The target is a DNA-binding transcriptional regulator of the ArsR family, from the Sinorhizobium/Ensifer group of bacteria. Its binding site is a mostly helical surface, where leucines and aromatic side chains lie among charged residues.

Target sequence: MISALDDTLLALADPTRRRIFEVLFAGESSVAEVATAIGAEQDELSNHVVILEEAGLITRRRQGNGEFIAADPTPLEVAAEWINTNRELWAMRSQIEETGPAPASPQ

The starting design was a helical minibinder of 74 residues: GPDLRAVYRSLGPEARRAFREIHRDYGPPALELAVRVAREHPDPTSPDELLIAFASLLWFADIRSRRRPPRAAS

Predicted structure:
């Protein structure tokens, strides 16, 4: 199975889903509030919300007159562990080996 | 490995910035991950969107972990 990091990347590889997640990162919101905040129709959000939920990036809660969604930190914690490990290895490798310039650094 | 220079030349300005940031902070293996995910996904997810998504993920994770100051306001 694709790793949790891959799933998280795929779920965020859409500008609308990134906007949704940014709104929710600031706090729990109703679907209507998210739609208003990003300038989209609620129907346009439904598929995006499902994709984010399937990736574990948000959770749903029903209360009263509507549905509320919130960012779930769990996939971010997995990504943070990966980031910390790779950042340390890259820093060590760059200082010790100084192997040829990376393609992304056209210097 | 993948031709990262060709990938870079194909990117728009926002994705090029993301590409440079990921490379500087995490190195070529992180960029190769993004390219691999794009190739394995049958949907037309472009390298641009994956690189921007990856840079966003790194930002959210850094904020969550409190390892980096808040990003500049945008």
């Amino acid at each position: 199975m694709i790793s949790a990091l891959d799933d998280t990347l795929l779920a965020l590889a859409d500008p609308t889903r990134r906007r949704i997640f940014e709104v929710l990162f600031a706090g729990e919101s109703s679907v209507a509030e998210v739609a208003t905040a990003i300038g989209a129709e609620q129907d346009e959000l439904s598929n995006h919300v499902v994709i984010l939920e399937e990736a574990g990036l948000i959770t749903r809660r029903r209360q009263g007159n509507g549905e509320f969604i919130a960012a779930d930190p769990t996939p971010l914690e997995v990504a943070a562990e990966w980031i910390n490990t790779n950042r340390e290895l890259w820093a060590m490798r760059s200082q010790i080996e100084e192997t040829g310039p990376a393609p992304a650094s056209p210097q | 490995g993948p031709d990262l220079r060709a990938v870079y030349r194909s990117l728009g300005p926002e994705a090029r910035r993301a590409f440079r940031e990921i490379h500087r902070d995490y190195g070529p293996p992180a960029l190769e991950l993004a390219v691999r995910v794009a190739r394995e996904h049958p949907d037309p997810t472009s390298p641009d969107e994956l690189l921007i998504a990856f840079a966003s993920l790194l930002w959210f994770a850094d904020i969550r972990s409190r390892r980096r100051p808040p990003r500049a306001a945008s």

Every structure and every gain or loss in binding described here came from computation, with no experimental check. Each mutant was built on the best design so far, called the reference, and compared with it. All mutations were in the binder.

The first mutant carried A53L, in the binder's fourth helix, where alanine rested against the target's L12 and A13. It scored far below the reference. No reliable bound arrangement emerged, and a likely reason is that the helix lay too close to the target here to accommodate leucine.

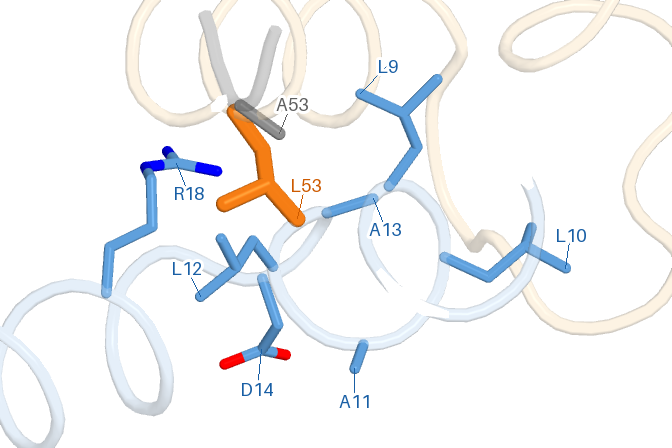
A53L overlaid on the reference pose, with the old side chain gray, the new one orange and target residues, including L12 and A13, blue. Throughout, dashed lines are the polar contacts of just the one model drawn; the text counts only contacts that most of the models share.

F19Y/L57Y/D62E changed three positions together. Binder F19 had no regular partner on the target, L57 nestled among target T8, L9, L12 and A79, and D62 formed a salt bridge with target R87. The combination was predicted to destabilize the complex, and its geometry was uncertain. Tyrosine may have crowded the leucine's site, though any of the three could have contributed.

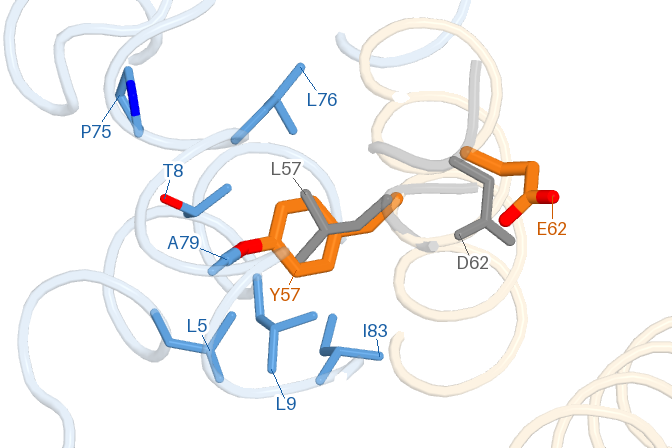
L57Y and D62E, with target residues including T8, L9, A79 and I83.

V37A shortened a third-helix side chain that touched the target's D6 and L10. The modelled interaction got much weaker, and the binder could not be placed with confidence. Losing two methyl groups probably left a gap in the hydrophobic packing against L10.

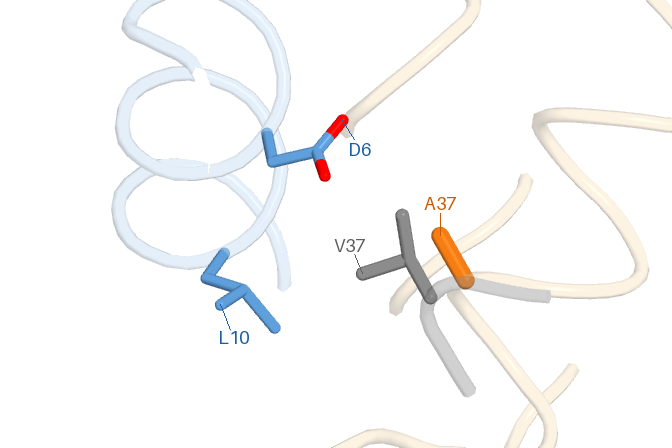
V37A overlaid on the reference pose beside target D6 and L10.

P28I replaced a proline early in the third helix that only grazed target W90. This mutant was inferior by the score and had no dependable pose. So light a contact explains little, but proline's rigid backbone may have helped set the start of the helix.

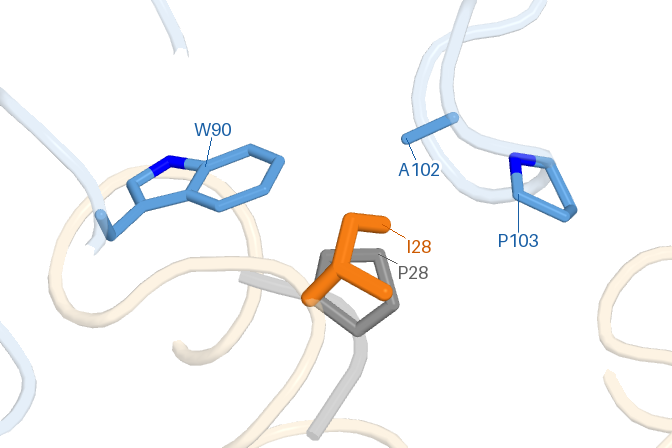
P28I on the reference pose, with target W90, A102 and P103.

F19L altered the second helix, at the phenylalanine without a consistent target contact. It was predicted to diminish binding sharply, leaving the binding mode unresolved. The interface offers no explanation; perhaps the ring supported the binder's own fold.

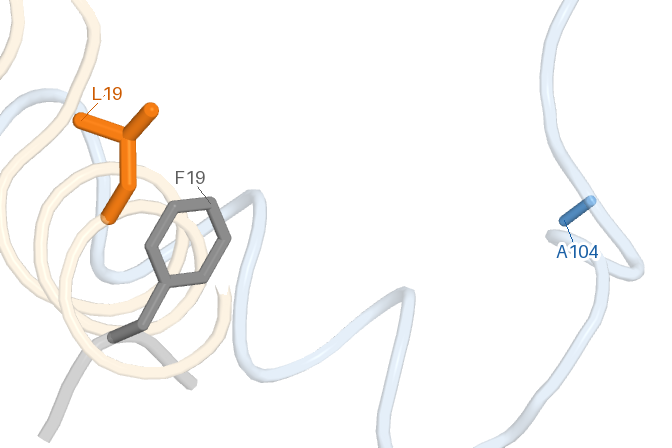
F19L, shown with target A104.

In L50M, a fourth-helix leucine lying against target L9 and A13 became methionine. The mutant scored well below the reference and gave no trustworthy model of the complex. Both residues are hydrophobic, so the large loss suggests that leucine's branched shape fitted better than a flexible, unbranched chain.

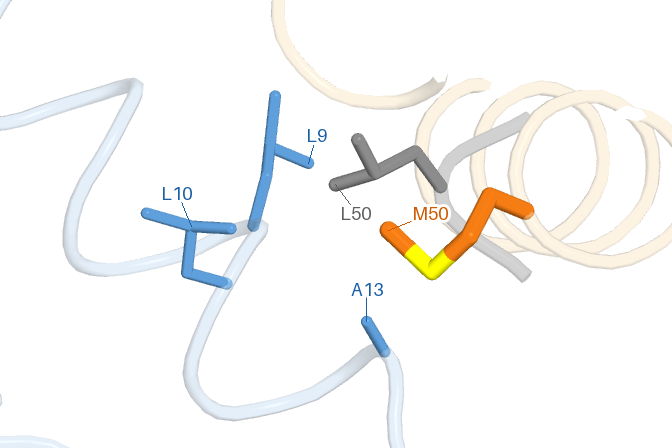
L50M beside target L9, L10 and A13.

F19I put isoleucine at the second-helix position that lacked a steady target partner. The modelled interaction got weaker, with no clear placement of the binder. As with leucine, an aliphatic side chain may have been a poor substitute for phenylalanine within the fold.

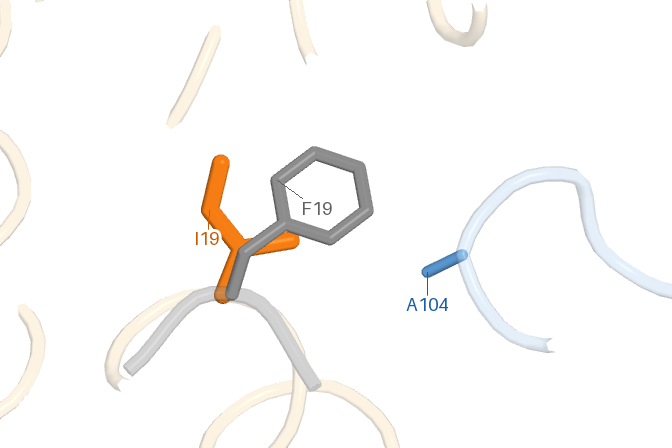
F19I on the reference pose, with target A104.

A53M lengthened the alanine facing target L12 and A13. By the score it was far inferior, and its pose remained uncertain. Even a side chain as pliable as methionine apparently found too little room.

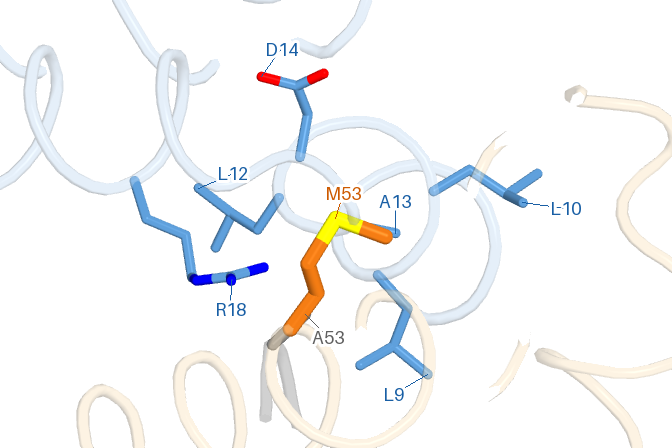
A53M overlaid on the reference pose near target L12, A13 and R18.

F60W enlarged a fourth-helix ring that sat among the target's F21, E22, F25 and L76. It was predicted to boost binding greatly and became the reference. Tryptophan kept those partners and also reached target L12 and R18. Its broader indole ring probably filled this patch more completely, meeting both the leucine and the long arginine side chain.

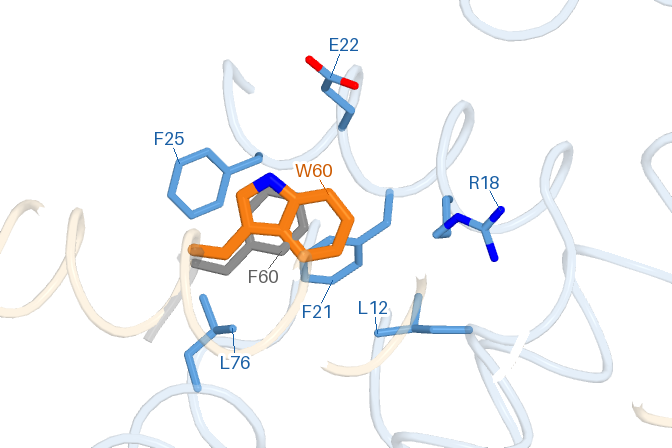
F60W among target L12, R18, F21, E22, F25 and L76.

With W60 in place, L33I/F54G/L58V changed three residues that all touched target W82. Binder L33 also met target L5, F54 met L9, and L58 met I83. The set was predicted to destabilize the complex severely, and no convincing pose was found. Lost hydrophobic bulk and a helix loosened by glycine are plausible causes, although the mutations were not tested separately.

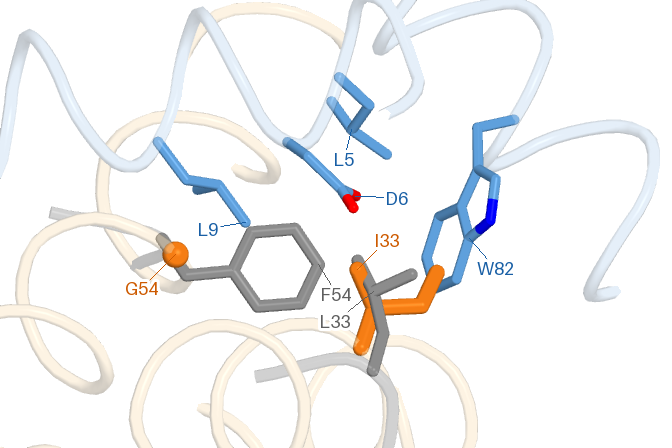
L33I and F54G on the reference pose, with target L5, D6, L9 and W82.

E40Y removed a third-helix glutamate that lay near another negative charge, the target's D6. The mutant scored far below the reference and lacked a well-defined binding mode. Relieving repulsion would ordinarily help, so the contacts do not account for this result.

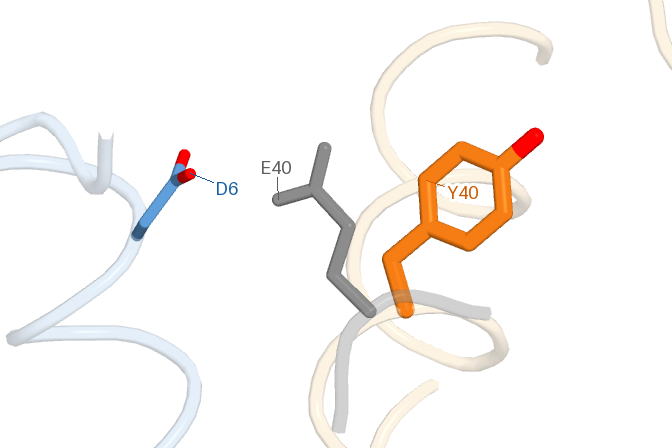
E40Y overlaid on the reference pose next to target D6.

P44E/P47L/S74Q involved a loop proline, a proline early in the fourth helix and the binder's terminal serine, none in regular contact with the target. The modelled interaction got stronger, and all three mutations were carried forward. E44 just brushed target L10, L47 and Q74 made no lasting contact, and binder L33 lost touch with target L5. These changes hardly explain the gain, though replacing the prolines may have let the backbone settle differently.

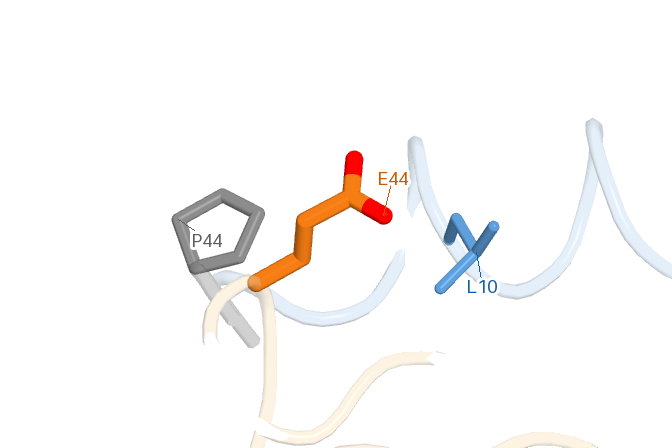
P44E near target L10.

P29H/L33I/F54V was built on this new reference. Binder P29 skimmed target N86 and R93, L33 leaned on W82, and F54 lay against L9 and W82. The mutant scored about level with the reference, which was kept. H29 pressed against N86, I33 reached L5, W82 and I83, and V54 retained only L9. Elsewhere, binder D25 and T45 gained hydrogen bonds to target R87 and A13, while binder Y26, V37 and L57 each lost some packing. Gains and losses may have cancelled.

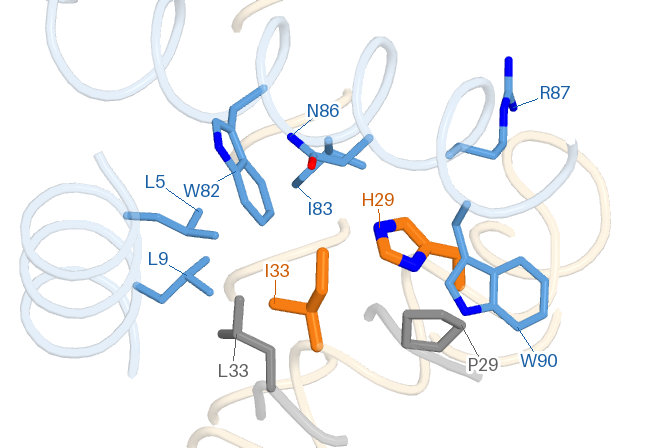
L33I and P29H, with target residues including L5, W82, I83 and N86.

L57M exchanged the leucine surrounded by target T8, L9, L12 and A79. It was predicted to diminish binding. Methionine picked up target L5 and L76 but gave up L12. Other contacts appeared across the interface, yet binder V37 parted from target L10, and binder R64 from target L76. The longer chain may have shifted the fit, trading snug contacts for less useful ones.

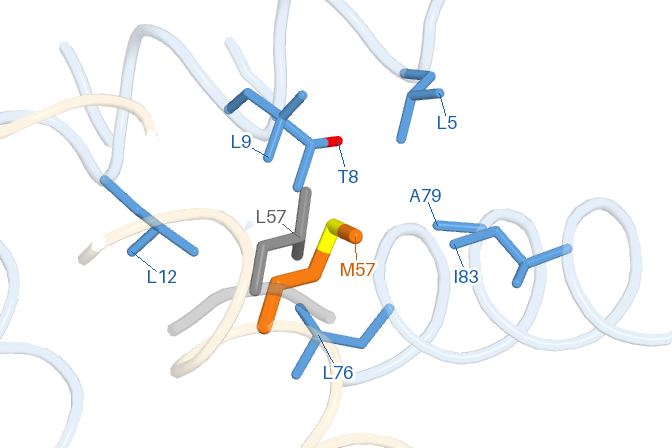
L57M among target L5, T8, L9, L12, L76 and A79.

A53L/F54Q/A61S ran along the fourth helix, where A53 faced target L12 and A13, F54 touched L9 and W82, and A61 adjoined L76 and A79. The modelled interaction became far weaker, with no reliable structure to inspect. A53L had already been costly alone on the starting design, and polar groups on this hydrophobic face may have added to the penalty.

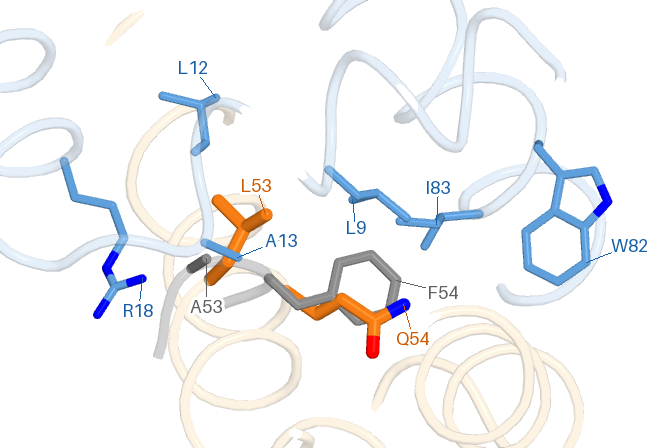
A53L and F54Q, with target residues including L9, L12, A13 and W82.

A53Y placed an aromatic ring where alanine met target L12 and A13. It scored far below the reference and could not be positioned with any certainty. Tyrosine thus joined leucine and methionine in suggesting a tight size limit here.

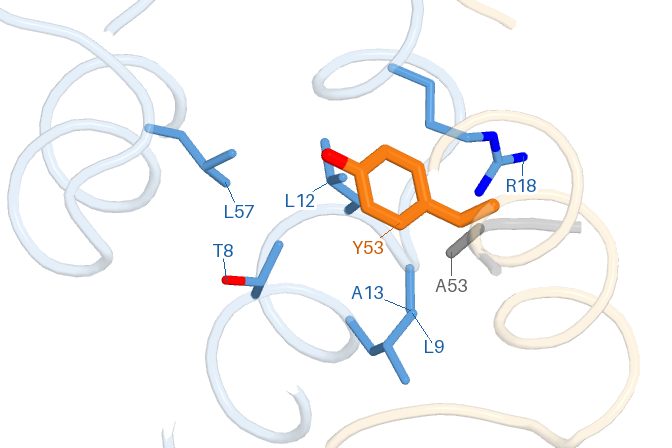
A53Y on the reference pose near target L9, L12, A13 and R18.

F54I swapped the ring lying against target L9 and W82 for a smaller, branched side chain. The mutant was superior by the score and became the reference. I54 touched only L9, while binder P29, A30 and L33 gained packing against target N86, I83 and L5, respectively. Binder V37, L57 and R64 lost their contacts with target D6, T8 and L76. A compact hydrophobic residue may have let the neighbouring third helix sit more comfortably, which also fits the tolerance of valine in the earlier triple mutant.

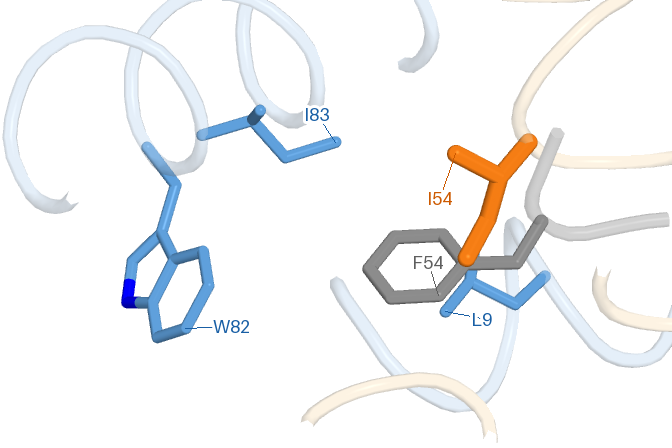
F54I beside target L9, W82 and I83.

The best design overall therefore carried P44E/P47L/F54I/F60W/S74Q. It scored far above the starting design, and its interface was predicted with confidence.

Final sequence: GPDLRAVYRSLGPEARRAFREIHRDYGPPALELAVRVAREHPDETSLDELLIAIASLLWWADIRSRRRPPRAAQ

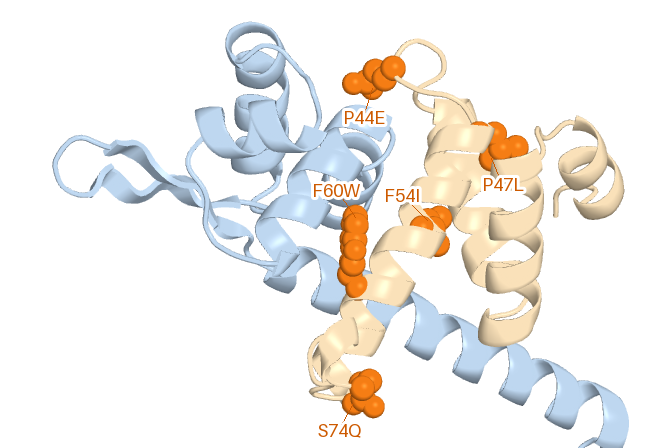
The whole final complex, with the target pale blue, the binder pale orange and the side chains that differ from the start as orange spheres.

For this target, the predictions favored a closely fitted hydrophobic face on the binder's third and fourth helices. Position 60 did best with tryptophan, spanning the patch around target L12, F21, F25 and L76. Position 53 called for a small alanine against target L12 and A13, and position 54 for a compact isoleucine against target L9. Branched side chains were also preferred at binder V37, L50 and L57. Around this core, the final model showed salt bridges from binder R36, E49 and R64 to target D6, R18 and E77, though their contributions were untested.

The predictions argued against enlarging position 53, trimming V37, putting methionine at 50 or 57, or stripping bulk from several residues facing target W82 at once. They also favored keeping binder F19, P28 and E40, whose value could not have been read from their target contacts alone.